The target is thioredoxin-dependent peroxiredoxin.

Target sequence: MLKEGDTAPDFSTRDTDGNPVRLSDLRGQKVVLYFYPKDDTPGCTIEACAFRDAHSVYEERGIKVLGISLDDGSSHQAFTSKYNLPFTLLSDTDHSVSDAYGVYGEQTWGDKKFMGVARKTFLIDEDGRIKKVFDKVNVEAHADDVLAAF

Starting minibinder sequence: KIKISKKNLIIARKLLKELIKLLRTGKPGGEKYDKKAYILIKKVVEDNYPDESDEEAQQKTDFIIESGLVEKYAKLLISNPEEAFNKFLNY

Predicted complex (target, then binder):
Amino acid sequence: MLKEGDTAPDFSTRDTDGNPVRLSDLRGQKVVLYFYPKDDTPGCTIEACAFRDAHSVYEERGIKVLGISLDDGSSHQAFTSKYNLPFTLLSDTDHSVSDAYGVYGEQTWGDKKFMGVARKTFLIDEDGRIKKVFDKVNVEAHADDVLAAF
Amino acid sequence: KIKISKKNLIIARKLLKELIKLLRTGKPGGEKYDKKAYILIKKVVEDNYPDESDEEAQQKTDFIIESGLVEKYAKLLISNPEEAFNKFLNY
């Protein structure tokens, strides 16, 4: 539903340390908001580690990376510590941000179905507008794909 | 239902190589292994479920790796790769 040129829906959530993060406070910065299903799964780990490995380039270009999932702060702390993630993870435990971005819906794990977060990434420009939506994420190349599209 | 293909046999050999490296280091399920296993397993999933979304392929791949199915069926992967992939994919 969200497309290029749309105003990115504002939100206020908590980072890993419990500090508030509000999207509208990040005006003037390029923002990567990447939604992922769950901490410490193979795909999510590959994606997060690719952003970690590219972190210095993202900083040099003034791009802030925000990862967001339904996991709570303690899960994010464990995930961050385990893989030495240098960027912000946001807790959307009530899925309100995921709903606003249209990424909350039916998912599958083995033979079970459940409601969860789709892997999608939103590039948000300095004015808070969506520059690009990644509906399909190639987790091993995603950090490079995002840099190329910003 | 898994089709026999030369692509699947090549993937089975690559997956065995990575599993053997993992066993030699004594580190089950490390970052490097998970990355390489993910790439290889996802190709098999996409080949056998071409009508599924990319998200569904990612979820199947994550499940196969997280559940330890590759390690569980490592001997079968050597002797009968087609059947091993059937064990991976029938969830």

All structures and outcomes here are computational predictions, and none is confirmed by experiment.

## Variant 1: positions 35, 66 and 91

With p.Lys35Tyr, p.Glu66His and p.Tyr91Asn, computed binding goes down from the starting design, which remains the template (the best design so far). In the template, binder Lys35 in helix 2 lies against target Ile46, Glu66 in helix 3 rests on target Trp109, and the terminal Tyr91 grazes target Asp111. The variant has no reliable placement on the target, so the loss cannot be traced to one replacement.

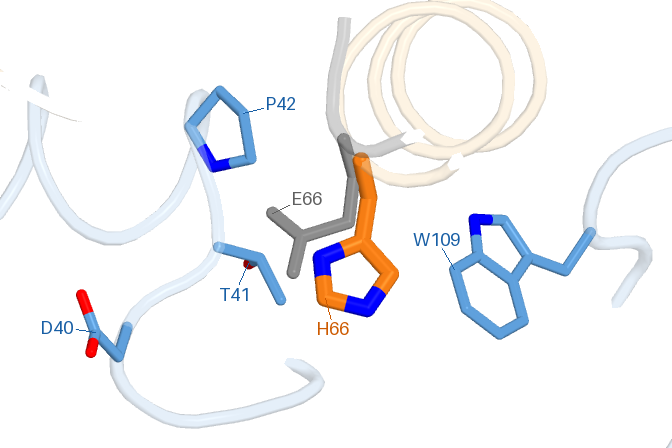
The binder's p.Glu66His is shown near target Pro42 and Trp109, with the old side chain gray, the new one orange and target residues blue. Throughout, dashed lines are the polar contacts of just the one model drawn; some don't hold up in repeat predictions, and the text doesn't count them.

## Variant 2: positions 35 and 62

The pair p.Lys35Leu and p.Asp62Pro sends computed binding far down, and neither is kept. Binder Asp62 sits against target Pro42 and Trp109 and hydrogen-bonds to the backbone of target Gly43. Proline cannot make that side-chain bond and may distort helix 3. This makes it the likelier cause, although the variant's binding geometry is uncertain and Leu35 may contribute.

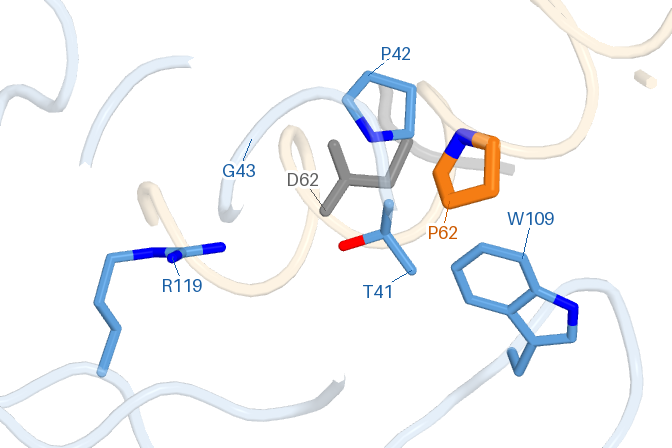
With the variant laid onto the template's pose, p.Asp62Pro appears beside target Pro42, Gly43 and Trp109.

## Variant 3: positions 38 and 54

After p.Tyr38Leu and p.Asp54Trp, computed binding goes down sharply, leaving the template unchanged. Binder Tyr38 in helix 2 covers target Gly43, Ile46 and Val139, while Asp54 in helix 3 meets target Lys136. Leucine may fit that nonpolar patch poorly, and tryptophan adds bulk while removing an acid beside a lysine. No dependable pose is available to separate these explanations.

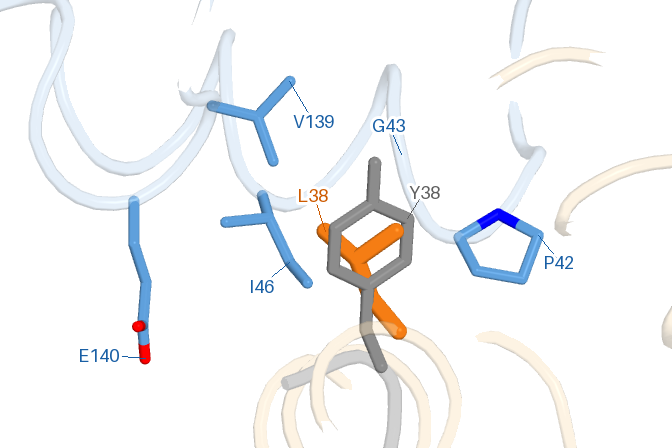
The replacement p.Tyr38Leu is drawn with target Gly43, Ile46 and Val139.

## Variant 4: positions 63 and 66

This variant carries p.Phe63Ser and p.Glu66Ile, and its computed binding goes down. Both original helix 3 side chains touch target Trp109, and binder Phe63 also reaches target Gly110. Changing them together may loosen the hold on the tryptophan, but the modelled complex is too uncertain to show it. The template stays.

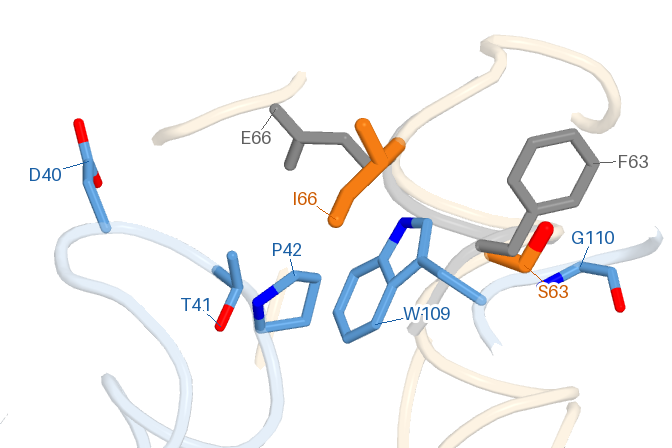
Target Pro42, Trp109 and Gly110 accompany p.Glu66Ile and p.Phe63Ser.

## Variant 5: positions 59 and 65

Combining p.Gln59Leu with p.Ile65Lys takes computed binding down, so both are dropped. From helix 3, binder Gln59 hydrogen-bonds to target Gln107 and the backbone of target Thr108, and Ile65 leans on target Pro42. Leucine cannot form those bonds, and lysine brings a charge toward a nonpolar ring. Either could matter, as the variant finds no clear position on the target.

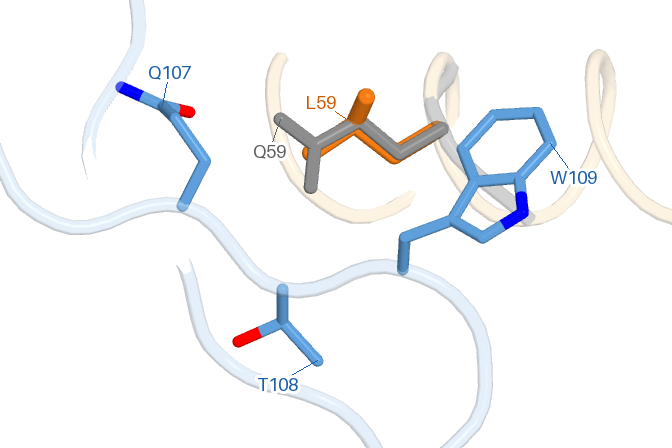
The view shows p.Gln59Leu beside target Gln107, Thr108 and Trp109.

## Variant 6: positions 54, 58 and 59

Together, p.Asp54Ser, p.Gln58Thr and p.Gln59Ala leave computed binding about level, and the template is retained. These helix 3 replacements remove the hydrogen bonds from binder Gln58 to target Arg119 and Val137, and from Gln59 to target Gln107 and Thr108. The shorter Thr58 and Ala59 only skim the surface.

In exchange, binder Ser54 bonds to the backbone of target Val137, Tyr33 settles on target Pro42 and Thr45, and binder Lys42 bonds to target Asn138. The glutamine bonds appear either dispensable or offset by these gains.

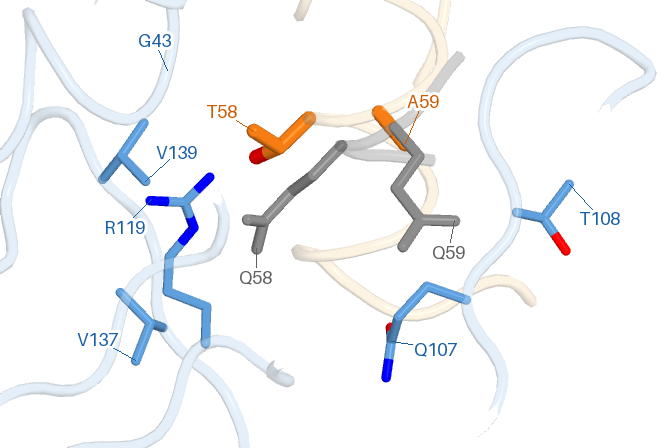
Both p.Gln59Ala and p.Gln58Thr are shown with target Gln107, Thr108, Arg119 and Val137.

## Variant 7: positions 31 and 65

With p.Glu31Gln and p.Ile65Thr, computed binding goes down and the variant is set aside. Binder Glu31 in helix 2 touches target Cys49 and forms a salt bridge with target Arg52, though it also lies near the like charge of target Asp53. Glutamine removes both attraction and repulsion, while threonine at 65 offers target Pro42 less nonpolar surface. Either change is a plausible cost, but the new contacts cannot be read reliably.

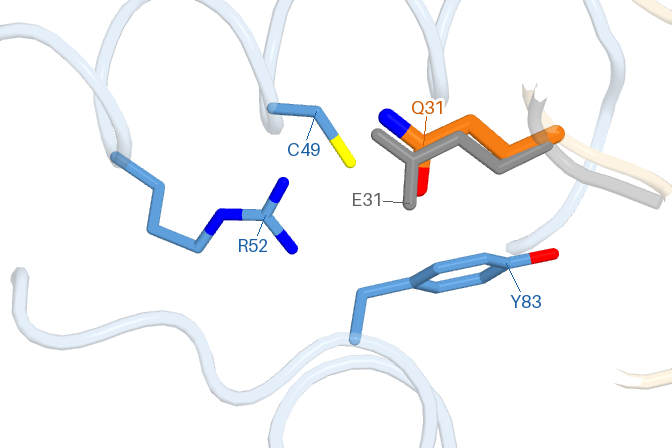
Target Cys49, Arg52 and Tyr83 are drawn around p.Glu31Gln.

## Variant 8: positions 39 and 62

The replacements p.Ile39Val and p.Asp62Thr bring computed binding down and are not carried forward. Valine shortens a helix 2 side chain that rests on target Glu140. Threonine removes the carboxylate that bonds to the backbone of target Gly43, and its branched shape is a modest fit for a helix. Without a trustworthy pose, both explanations remain tentative.

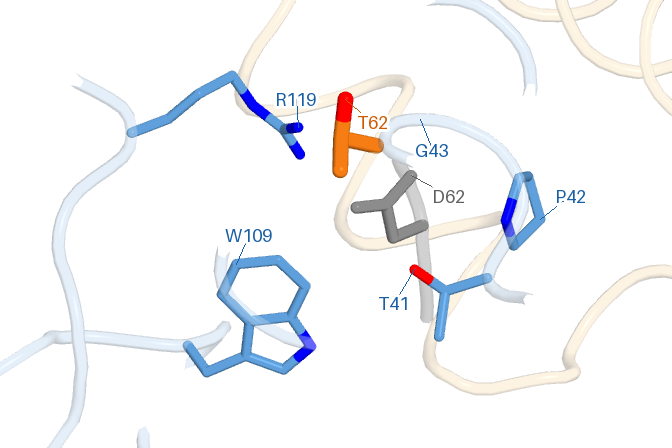
This close-up shows p.Asp62Thr with target Pro42, Gly43 and Trp109.

## Variant 9: positions 34 and 38

With p.Asp34Arg and p.Tyr38Ile, computed binding goes up, and this variant becomes the template. In helix 2, binder Ile38 contacts target Pro42 and Ile46, where tyrosine covered Gly43, Ile46 and Val139. Position 34 trades a faint contact with target Ile46 for faint ones with target Asp40, Pro42 and Tyr83.

Elsewhere, binder Glu55 gains a salt bridge with target Arg119 as Gln58 loses its bond to that arginine. Binder Asp54 reaches target Asn138, and Glu31 leaves target Cys49. The gain may reflect this broader resettling, and neither replacement can be credited alone.

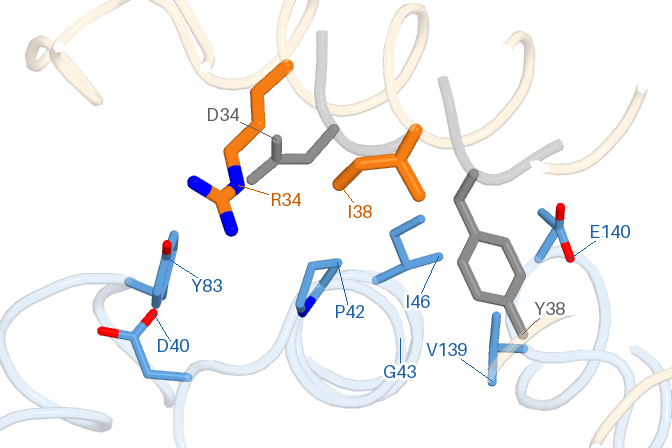
The pair p.Tyr38Ile and p.Asp34Arg is shown against target Asp40, Pro42, Ile46 and Tyr83.

## Variant 10: positions 34, 39 and 63

Introducing p.Arg34Leu, p.Ile39Lys and p.Phe63Ser drives computed binding far down, so the template holds. Binder Arg34 has only light contacts to lose, whereas Ile39 lies on target Glu140 and Phe63 on target Trp109 and Gly110. Lysine might be expected to suit a nearby glutamate, but the isoleucine could be supplying packing that it cannot replace. The variant has no convincing pose, and the cause stays open.

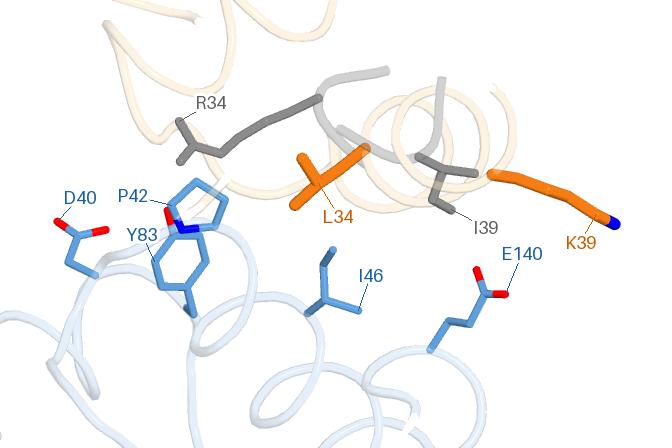
Target Asp40, Pro42, Tyr83 and Glu140 appear with p.Arg34Leu and p.Ile39Lys.

## Variant 11: positions 38 and 58

After p.Ile38Phe and p.Gln58Thr, computed binding goes up, and both enter the template. Binder Phe38 keeps the contacts with target Pro42 and Ile46 and extends to Gly43, Val139 and Glu140. A broad nonpolar ring seems well suited to this largely hydrophobic patch.

Binder Thr58 only brushes target Gly43, where glutamine packed, so the ring is the likelier contributor, though it is not tested alone. Binder Arg34 also gains packing with target Pro42 and Asp62 a hydrogen bond to target Thr41, while Asp54 loses its packing with target Asn138.

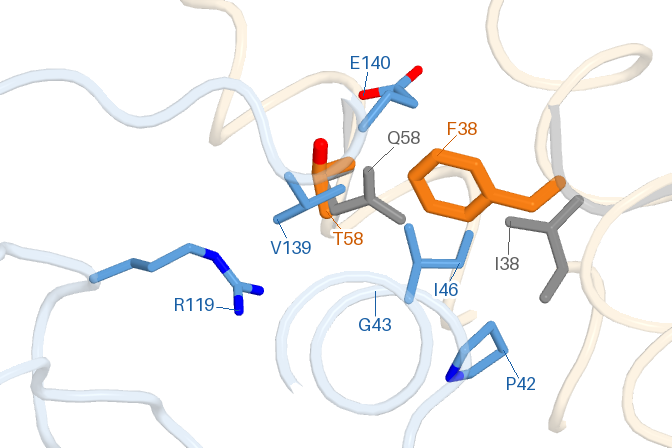
The view shows p.Ile38Phe and p.Gln58Thr with target Pro42, Gly43, Ile46, Arg119 and Val139.

## Variant 12: positions 31, 63 and 66

For p.Glu31Gln, p.Phe63Ala and p.Glu66Phe, computed binding goes down steeply, and none is kept. Glutamine gives up the charge that binder Glu31 pairs with target Arg52. Alanine removes the ring lying on target Trp109 and Gly110, and Phe66 adds bulk where glutamate meets target Pro42 and Trp109. The predicted arrangement is too doubtful to apportion the loss.

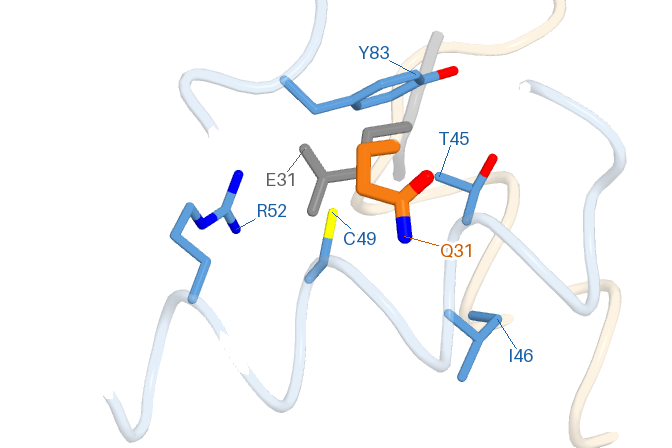
The replacement p.Glu31Gln is drawn near target Cys49, Arg52 and Tyr83.

## Variant 13: positions 38 and 54

Pairing p.Phe38Tyr with p.Asp54Ser moves computed binding down, and the template is unchanged. Binder Tyr38 still covers target Pro42, Gly43 and Ile46 but loses Val139 and Glu140, perhaps because its hydroxyl makes the ring sit differently. Ser54 lacks the hydrogen bond that aspartate makes to target Asn138. Binder Arg34 also loses its salt bridge and backbone bond with target Asp40, and Glu31 comes off target Tyr83, so the cost may be spread out.

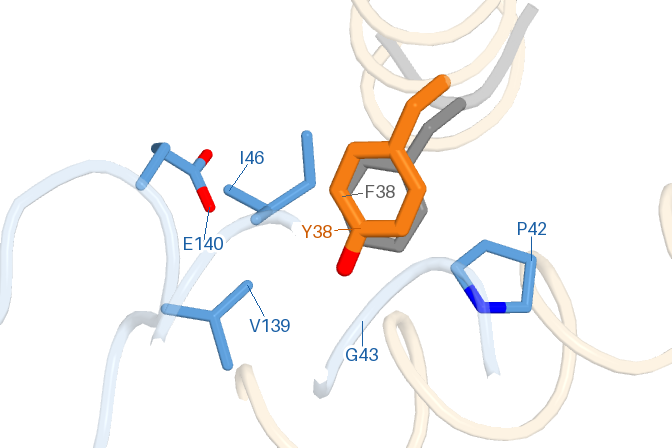
Target Pro42, Gly43, Ile46, Val139 and Glu140 frame p.Phe38Tyr.

## Variant 14: positions 31 and 55

With p.Glu31Gln and p.Glu55Ala, computed binding goes down, so the template keeps both glutamates. Binder Gln31 lies against target Thr45 and Tyr83 but has no salt bridge to Arg52. Ala55 gives up the bridge to target Arg119 and only grazes Val137. New contacts from binder Asp54 to target Val137 and Asn138 do not make up the difference, suggesting that at least one of the charge pairs matters.

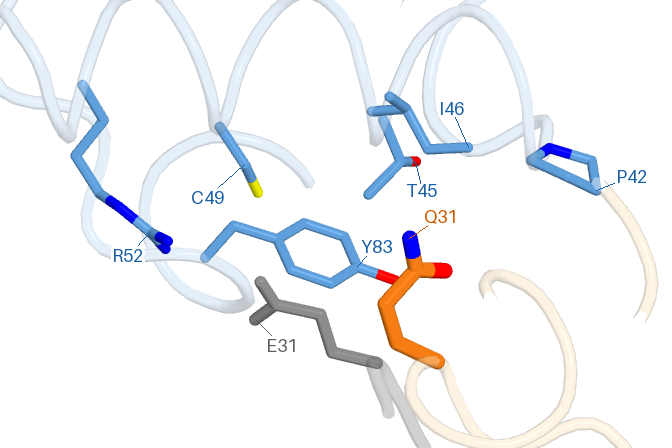
This close-up places p.Glu31Gln among target Thr45, Arg52 and Tyr83.

## Variant 15: positions 62 and 63

The neighbouring replacements p.Asp62His and p.Phe63Leu take computed binding far down and are discarded. Binder Asp62 hydrogen-bonds to target Thr41 and the backbone of Gly43, an arrangement that the larger, mostly neutral histidine probably cannot reproduce. Leu63 also removes an aromatic contact with target Trp109. The variant cannot be placed with confidence, but its result echoes the earlier changes to Asp62.

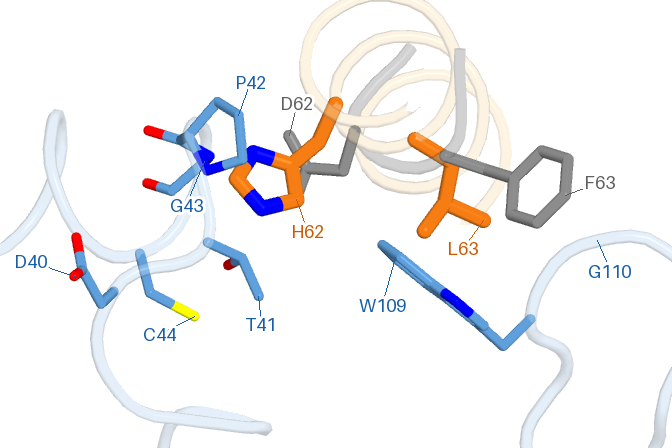
The variant is laid onto the template's pose to show p.Asp62His and p.Phe63Leu near target Thr41, Gly43 and Trp109.

## Variant 16: positions 48, 55 and 63

When p.Asn48Met, p.Glu55Asp and p.Phe63Tyr are combined, computed binding goes down and the template stays. Binder position 48 in helix 2 has no stable target contact before or after, and Tyr63 touches target Trp109 and Gly110 as phenylalanine does. Binder Asp55 keeps the salt bridge to target Arg119 but no longer packs against it. Its shorter reach may matter, though the contacts explain little else.

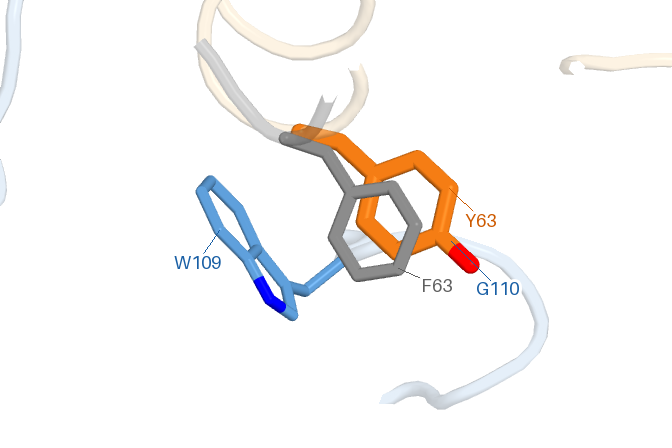
Target Trp109 and Gly110 are shown beside p.Phe63Tyr.

## Variant 17: positions 34, 43 and 63

With p.Arg34Leu, p.Lys43Ile and p.Phe63Ser, computed binding goes up by a wide margin, making this the new template. Binder Arg34 had bonded to target Asp40 and Tyr83, but close to the positive charge of target Lys82. Leu34 exchanges these interactions for packing on target Pro42 and Thr45, which may suit the surface better. Binder Glu31 regains target Cys49 while nearing Asp53, binder Lys42 reaches target Glu140, and Asp62 loses its bond to target Thr41.

Neither binder Ile43 in helix 2 nor Ser63 has a lasting target contact, so the Phe63 ring is dispensable here. Variant 10 shares Leu34 and Ser63 yet fares far worse than its own template. The difference could lie in its Lys39, in Ile43 here, or in the Phe38 and Thr58 acquired since.

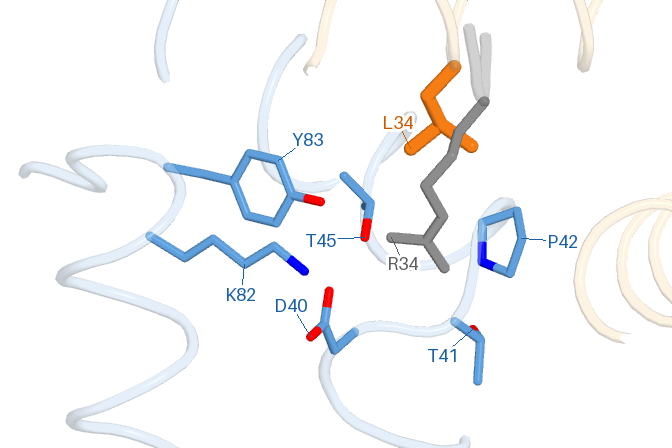
The replacement p.Arg34Leu appears with target Asp40, Pro42, Thr45, Lys82 and Tyr83.

## Variant 18: positions 55 and 62

After p.Glu55Tyr and p.Asp62Ser, computed binding goes far down, and neither is adopted. Binder Tyr55 loses the salt bridge to target Arg119, and Ser62 loses both target Pro42 and the backbone bond to Gly43. Neither finds a steady new partner. Binder Lys42 and Asp54 also stop packing on target Glu140 and Asn138, respectively, suggesting that one or both of the replaced acids help seat the wider interface.

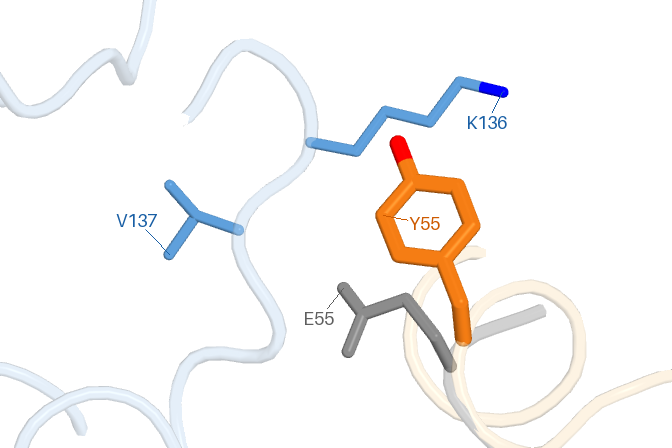
With the old binder laid onto the new pose, p.Glu55Tyr is shown near target Lys136 and Val137.

## What the predictions favor

Variant 17 is the best design overall, with a confidently modelled interface and computed binding far above the start. It differs from the starting design by p.Asp34Leu, p.Tyr38Phe, p.Lys43Ile, p.Gln58Thr and p.Phe63Ser.

Final sequence: KIKISKKNLIIARKLLKELIKLLRTGKPGGEKYLKKAFILIKIVVEDNYPDESDEEATQKTDSIIESGLVEKYAKLLISNPEEAFNKFLNY

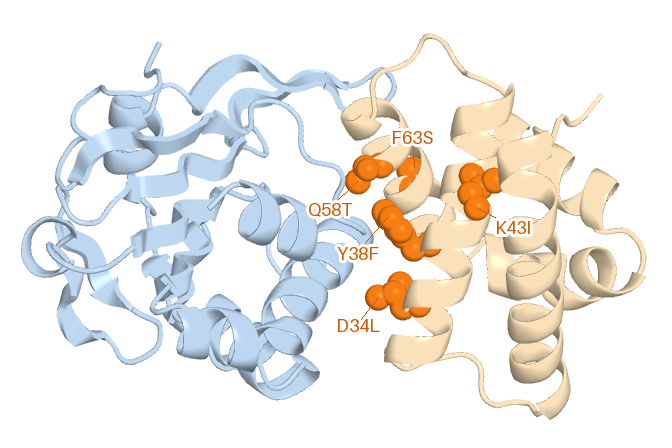
The whole final complex shows the target in pale blue and the binder in pale orange, with side chains that differ from the start as orange spheres.

The predictions favor nonpolar cover over target Pro42, Gly43, Thr45, Ile46 and Val139, supplied by phenylalanine at binder position 38 and leucine at 34. Binder Lys35 adds packing on target Ile46, as do Ile65 and Glu66 on target Pro42. Beside this patch they favor aspartate at binder position 62, bonded to the backbone of target Gly43. Salt bridges surround it, from binder Glu31 to target Arg52, binder Glu55 to target Arg119, and binder Lys42 to target Glu140.

Binder positions 58 and 63 can take small polar side chains in a suitable background. The predictions argue against replacing Asp62, neutralizing Glu31, shortening or neutralizing Glu55, and making Ile65 polar. Every variant that alters binder Lys35, Ile39 or Glu66 also lowers computed binding. Because the replacements always come in groups, each of these preferences is an inference from combined changes.